Side-chain swaps in a minibinder against an olfactomedin-like protein

The target is an olfactomedin-like domain-containing protein from Endopterygota.

Target sequence: MISIFEVDFSADDNGLWVIYSIESSNNTAVAKLSFDPSKEGLNIDYIWNISLNHKQVGEMFIVCGVLYALDSATERESKVSVAIDLYLNKQVEVALQFTNPFRKTTQLGYDHMHKELYSWDRGNQLTYPVRYNELP

Starting binder sequence: MSEDYIPGSFYRSYKEIELFEEWRKENGFIQLLDGRWRDKNGKIYSKKEFSKLAEKARKNFLKKIKKEEKQ

A model of the two together, with the target as the first chain:
Amino acid sequence: MISIFEVDFSADDNGLWVIYSIESSNNTAVAKLSFDPSKEGLNIDYIWNISLNHKQVGEMFIVCGVLYALDSATERESKVSVAIDLYLNKQVEVALQFTNPFRKTTQLGYDHMHKELYSWDRGNQLTYPVRYNELP
Amino acid sequence: MSEDYIPGSFYRSYKEIELFEEWRKENGFIQLLDGRWRDKNGKIYSKKEFSKLAEKARKNFLKKIKKEEKQ
Repeated sequence: MISIFEVDFSADDNGLWVIYSIESSNNTAVAKLSFDPSKEGLNIDYIWNISLNHKQVGEMFIVCGVLYALDSATERESKVSVAIDLYLNKQVEVALQFTNPFRKTTQLGYDHMHKELYSWDRGNQLTYPVRYNELP
Repeated sequence: MSEDYIPGSFYRSYKEIELFEEWRKENGFIQLLDGRWRDKNGKIYSKKEFSKLAEKARKNFLKKIKKEEKQ
């Protein structure tokens, strides 16, 4: 069982995703879990060790196998400039604008059922529609 | 409400992810603590080597998905 202290969880059609920090290196770890009925518990399917210092970014979230990191959780006008494709195991270039209207975002996640980001920003719950890069 | 927050997201169908998961399970790929990858036969791949394998596999997945969309 993974300790959930100071961790981010998200669920999608592929399983349960856990984002946490590795204290010895400040690296970001991502774990993909599945339920194993024979053990009546969660299995760790695999773990990524990402060379991304979680103390130098804002909140992180996963959309369709890609890890995104918010640049700042405290600047009103921020952006997402880091995206790591977990299945290709490489960083991809992004530049997504993101606003912290209350300048203290403490949670940011993806709601795959509604295709929205949700945040907790200075006690306010916000939602952000997600637009996919769909070309004709 | 604003629609500019995630304009460049990589959303792909979960079909591609399913093929990746089948591919990784078939080969038994596990990432080691130092970031390298190991397959079920014990062969070790650097992060760069694994990324190249994944890119090649992805090309095959996309061809398969494209073929199914034509039917």

All structures and binding outcomes described here are computed predictions, not measurements.

1. The first candidate, F10M + R12E, is predicted to bind more weakly than the starting design. Within one binder loop, it trades an aromatic ring for a flexible chain and reverses a positive charge. Neither design can be placed reliably on the target, so contacts cannot explain the difference. The starting design remains the running best.

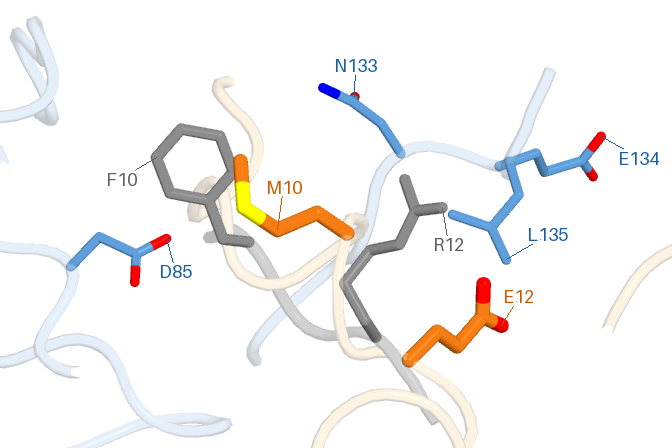
F10M + R12E near target D85, N133, E134 and L135, with the old binder laid onto the new pose, old side chains gray, new ones orange and target residues blue. In every panel, a dashed line is a polar contact in that particular model; a bond that most other predictions lack is treated as absent in the text.

2. S9N + Y11F + E21Y comes out behind in the prediction. The loop gains an amide and loses its tyrosine hydroxyl, while an acid in the binder's first helix becomes aromatic. With the binding geometry still uncertain, no swap can be singled out, and all are dropped.

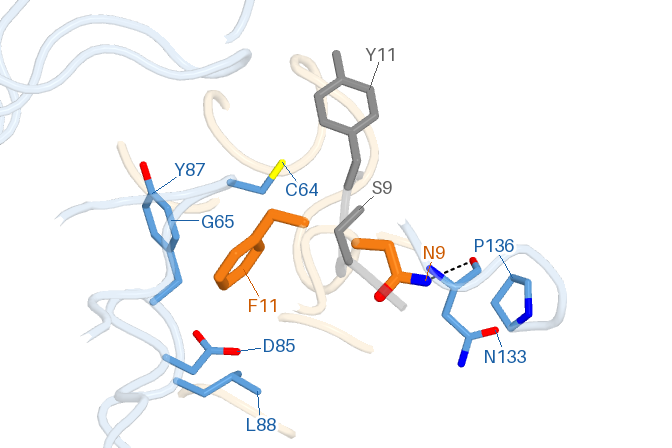
S9N and Y11F near target C64, D85, Y87 and N133, with the old binder superimposed on the new pose.

3. E18D + E21Y is expected to hurt binding. One acid in the first helix is shortened and another becomes tyrosine. This candidate shares E21Y with the previous one, but neither tests it alone or yields a trustworthy complex. The starting design is kept.

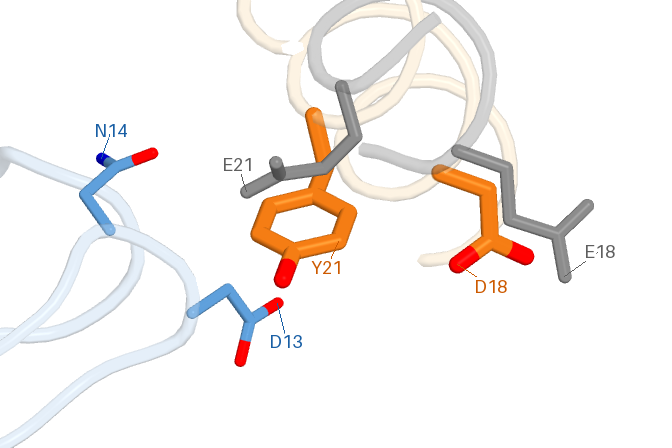
E18D + E21Y beside target D13 and N14, with the old binder overlaid on the new pose.

4. Y5F + K47Y leaves predicted binding about the same. The binder's first strand loses a hydroxyl, and its second helix exchanges a positive charge for a ring. The binder still has no well-defined position on the target, and the swaps are not retained.

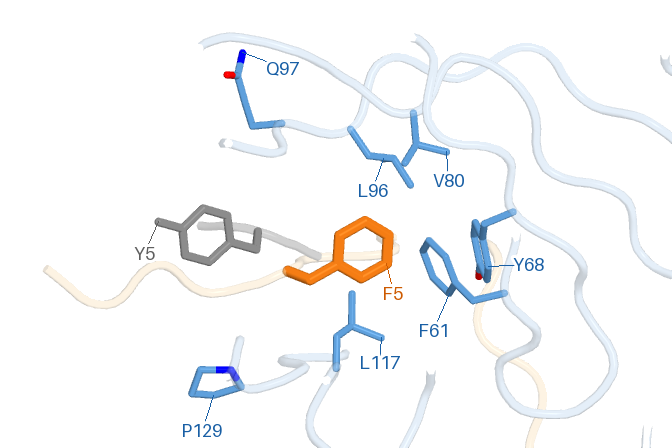
Y5F with target F61, Y68, V80, L96 and L117.

5. I6L + F10E is predicted to improve binding. The binder now takes a definite position, with its L6, in the first strand, nestled among target F61, V63, Y68, L96 and V130. Binder E10 has no consistent partner. Leucine branches farther from the backbone than isoleucine and may fit this hydrophobic patch better, while glutamate may suit an exposed loop better than phenylalanine. Their contributions cannot be separated, and both enter the running best.

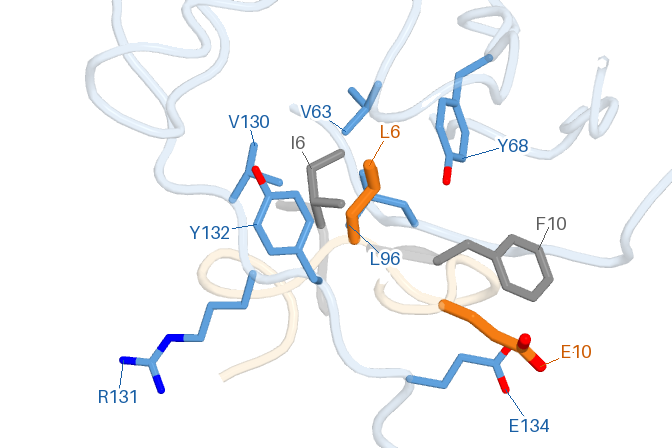
I6L + F10E with target V63, Y68, L96, V130 and Y132.

6. With L6Y + Y14F + E21M, the design is a far poorer predicted binder. It no longer docks reliably, so only the old contacts offer clues. Binder L6 occupies the hydrophobic patch in the running best, where tyrosine may be too bulky or polar. Binder Y14 rests against target D13 and N14, and binder E21 forms a salt bridge with target K32 and a hydrogen bond to target Y87, roles that methionine fills poorly. Any of the swaps could be responsible, and none is kept.

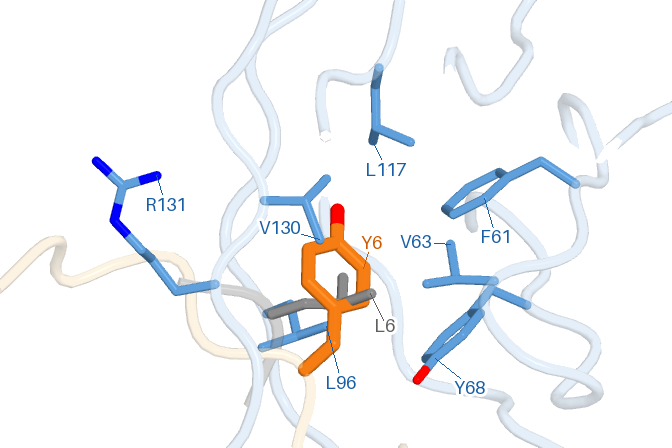
L6Y among target F61, V63, Y68, L96 and V130.

7. D4F + I17M + S51T comes out far ahead in the prediction. In the first strand, binder D4 only grazes target P129, V130 and R131. Its replacement, F4, settles among target F61, V80, L96, F98 and L117, and its backbone hydrogen-bonds to the backbone of target P129 and R131. A ring can be buried in such a nonpolar pocket without the cost of stripping water from a charge.

In the helices, binder M17 keeps the contacts with target C64 and Y87 but not N14. Binder T51 preserves serine's hydrogen bond to the backbone of target L88, adds one to that of N89, and leans on target K90. The salt bridge between binder E21 and target K32 disappears. Filling the pocket is the likeliest source of the gain, although D4F is not tested alone. All three swaps are carried forward.

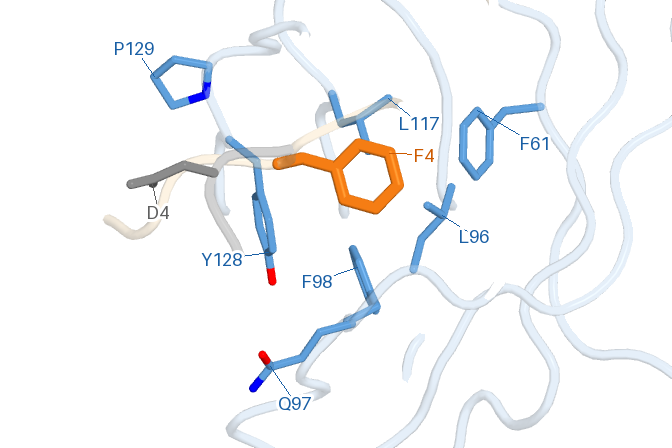
D4F among target F61, L96, F98, L117 and P129, with the old binder laid onto the new pose.

8. M1Y + L33T is predicted to impair binding. Binder M1 has no lasting contact, whereas Y1 lies against target T99, P101 and Y128, hydrogen-bonds to R76 and pairs its backbone with T127. In a separate binder loop, T33 gives up the faint contact of L33 with target N49. Binder E21 also regains its salt bridge. These contacts, mostly gains, do not explain the result, and the running best stands.

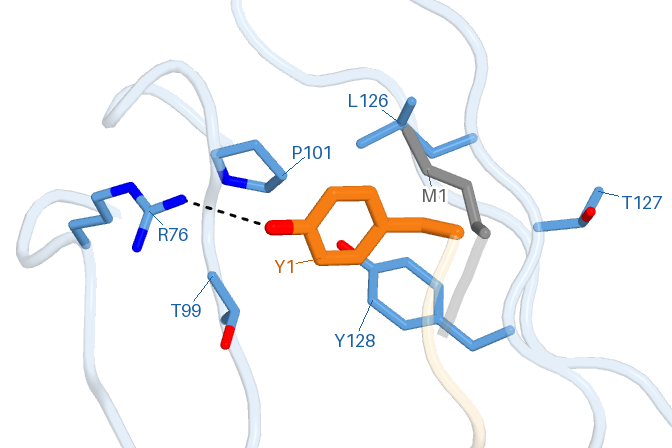
M1Y with target R76, T99, P101, T127 and Y128.

9. W37V + K47A is expected to help. Binder W37, in the third strand, rests on target W48 and N89, while the smaller V37 makes no persistent contact. In the second helix, binder K47 lies against target N89, which A47 only brushes. Elsewhere, binder Q31 gains packing and a backbone hydrogen bond with target Y46, and binder R24 leaves target W48. Trimming two long side chains may let this region settle more comfortably, though neither swap can take the credit alone. This candidate becomes the running best.

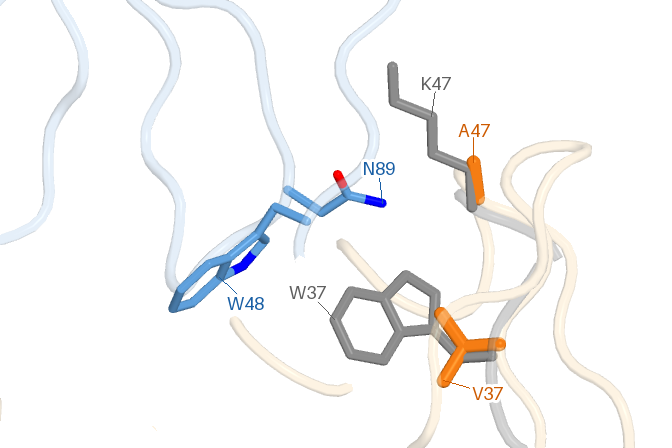
W37V + K47A beside target W48 and N89.

10. M17F + Q31W is predicted to bind much more weakly. In the running best, binder M17 fits against target N14, C64 and Y87, but the rigid F17 loses C64. In the second strand, binder W31 touches target Y46 and W48 yet lacks the hydrogen bonds that Q31 makes with target Y46, N49 and N89. Binder Y14 also stops packing against target D13 and N14. The larger rings may displace the first helix while sacrificing polar links, and both are discarded.

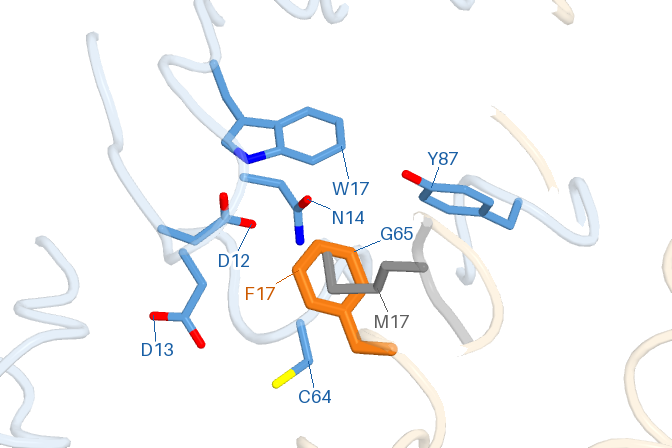
M17F with target D13, N14, W17, C64 and Y87.

11. E10T + F20M comes out level in the prediction. At binder loop position 10, contact with target V92 gives way to a hydrogen bond with target Y68. In the first helix, M20 keeps the contact of F20 with target Y87 but loses L88. Binder E21 recovers its salt bridge, while binder Q31 loses hydrogen bonds to target Y46 and N89. Gains and losses plausibly cancel, and the running best is unchanged.

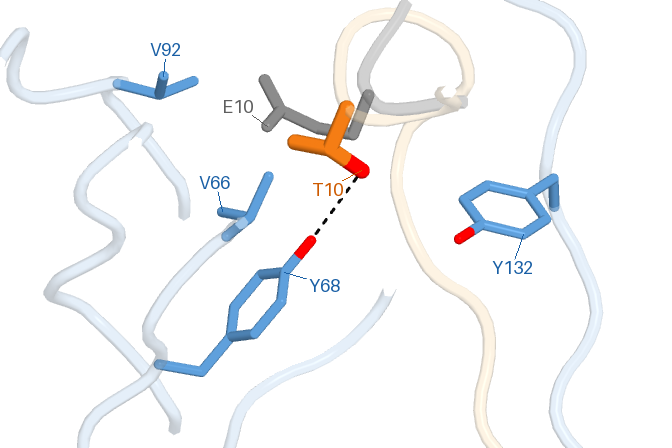
E10T near target V66, Y68, V92 and Y132.

12. Y11M + R12N + R24F makes no appreciable difference to predicted binding. Binder M11 stays against target Y132 and also reaches V63 and C64. Binder R12 forms a salt bridge with target D85 and touches Y87, whereas N12 hydrogen-bonds to D85 and the backbone of C64. In the first helix, F24 adds target W48 and Y87 to the Y46 contact of R24. The extra packing may merely offset the lost charge pair. The swaps are not adopted.

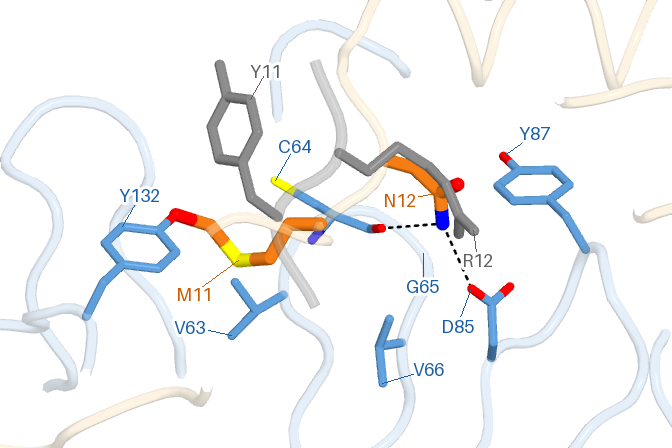
Y11M and R12N with target V63, C64, D85, Y87 and Y132.

13. E21L + L33W falls far behind in the prediction. In the running best, binder E21 hydrogen-bonds to target N14 and Y87 and lies along K32 and Y87. Leucine has no polar tip and retains only the packing against Y87. Binder W33 exchanges a glancing contact with target N49 for a backbone hydrogen bond with target N27, and binder Q31 loses its hold on target Y46. Removing the polar links at position 21 is a plausible cause, though the tryptophan may contribute. Neither swap is kept.

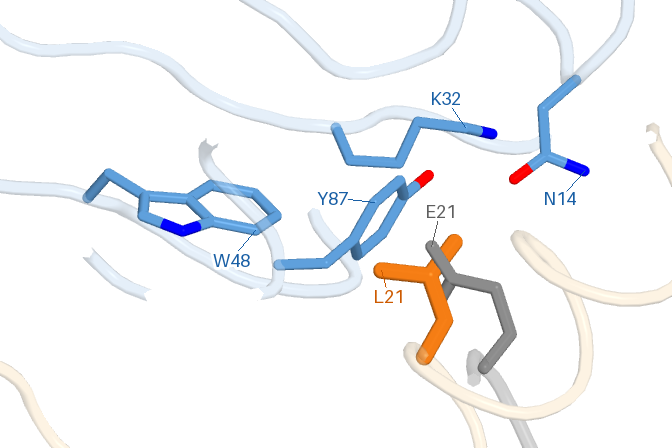
E21L among target N14, K32, W48 and Y87.

14. E3D + E21Y is expected to hurt binding badly. Near the binder's N terminus, D3 preserves both the salt bridge of E3 with target R131 and its contact with P129. Binder Y21, however, abandons target N14, K32 and Y87 to pack and hydrogen-bond with D45. The greater disruption is at position 21, which suggests that a ring fits poorly where glutamate sits. The running best is retained.

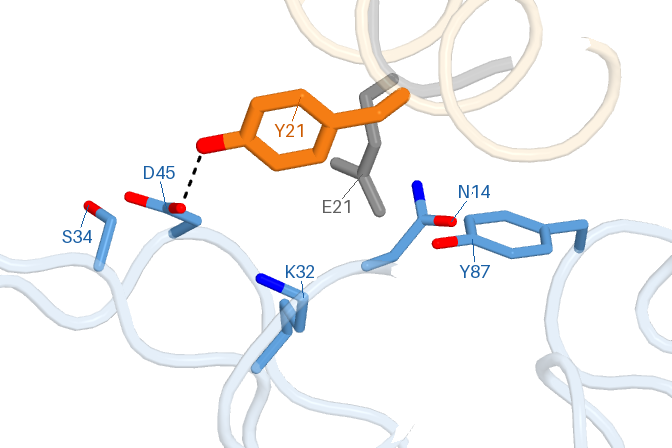
E21Y with target N14, K32, S34, D45 and Y87.

15. E21Q + R24L gives a poorer predicted binder. Glutamine is close to glutamate in shape but uncharged. Binder Q21 still touches target K32 and hydrogen-bonds to Y87, but loses the bond to N14. Binder L24 keeps target Y46 and adds Y87, while binder Q31 loses its links to target Y46 and N89. New nonpolar contacts apparently fail to repay the missing hydrogen bonds, and the swaps are set aside.

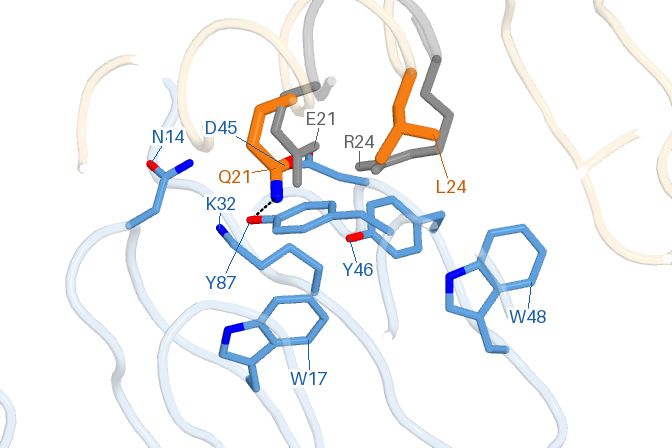
E21Q + R24L near target N14, K32, Y46, W48 and Y87.

16. S9W + E21Q is predicted to impair binding. In the binder loop, S9 only skims target L135, while W9 rests on target V92, a contact that binder E10 loses. Binder Q21 now hydrogen-bonds to target K32 and D45 instead of N14 and Y87. As with leucine, tyrosine and the earlier glutamine, the bond to N14 is absent, suggesting that glutamate best satisfies this polar site. The tryptophan's share is unknown, and neither swap is carried forward.

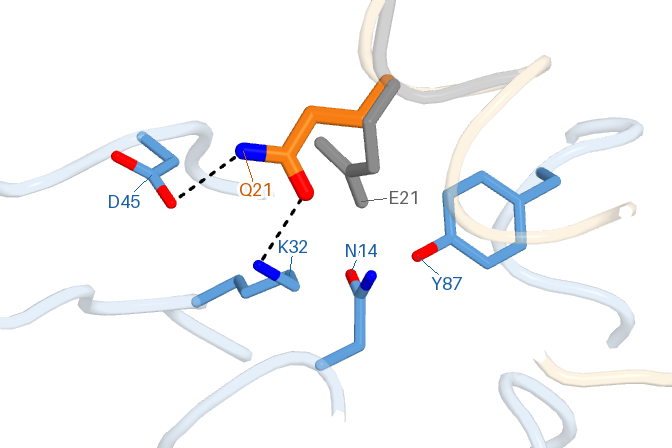
E21Q beside target N14, K32, D45 and Y87.

The best design overall is candidate 9, which carries D4F + I6L + F10E + I17M + W37V + K47A + S51T. It has a confidently modelled interface and is predicted to bind far more tightly than the starting design.

Final binder sequence: MSEFYLPGSEYRSYKEMELFEEWRKENGFIQLLDGRVRDKNGKIYSAKEFTKLAEKARKNFLKKIKKEEKQ

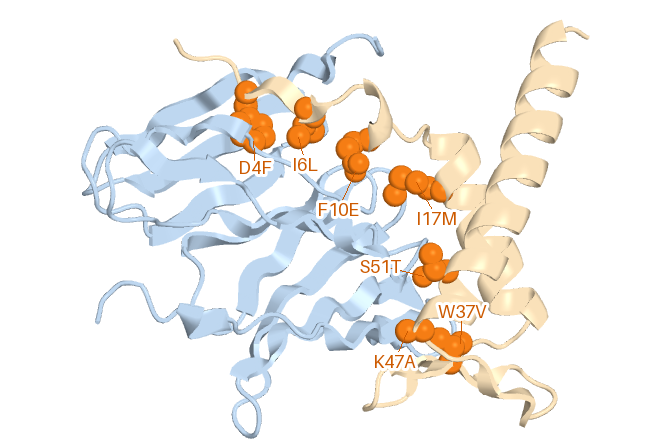
The whole final complex, with the target pale blue, the binder pale orange and the side chains that differ from the start as orange spheres.

The predictions favor a binder whose first strand pairs with the target backbone at P129, R131 and N133 and supplies hydrophobic side chains to the adjoining surface. Phenylalanine suits binder position 4, in the pocket lined by target F61, L96, F98 and L117. Leucine suits position 6, against target V63, Y68, V130 and Y132.

Around target N14, K32 and Y87, they favor a flexible methionine at binder position 17 and glutamate at 21. Every candidate that replaces this glutamate falls behind, although each carries other swaps too. Its hydrogen bonds may matter more than its salt bridge to K32, which comes and goes without tracking the outcome. Binder Q31 and T51 add polar links around target Y46, L88 and N89, and small side chains are favored at binder positions 37 and 47 as a pair. Binder positions 10, 11, 12, 20 and 24 tolerate some alternatives in the combinations tried.

The predictions argue against combinations that put bulky rings at binder positions 6, 17, 21 or 31, or that trade the hydrogen bonds of E21 and Q31 for nonpolar packing. Added contacts at the edge of the interface are not enough to make a better predicted binder.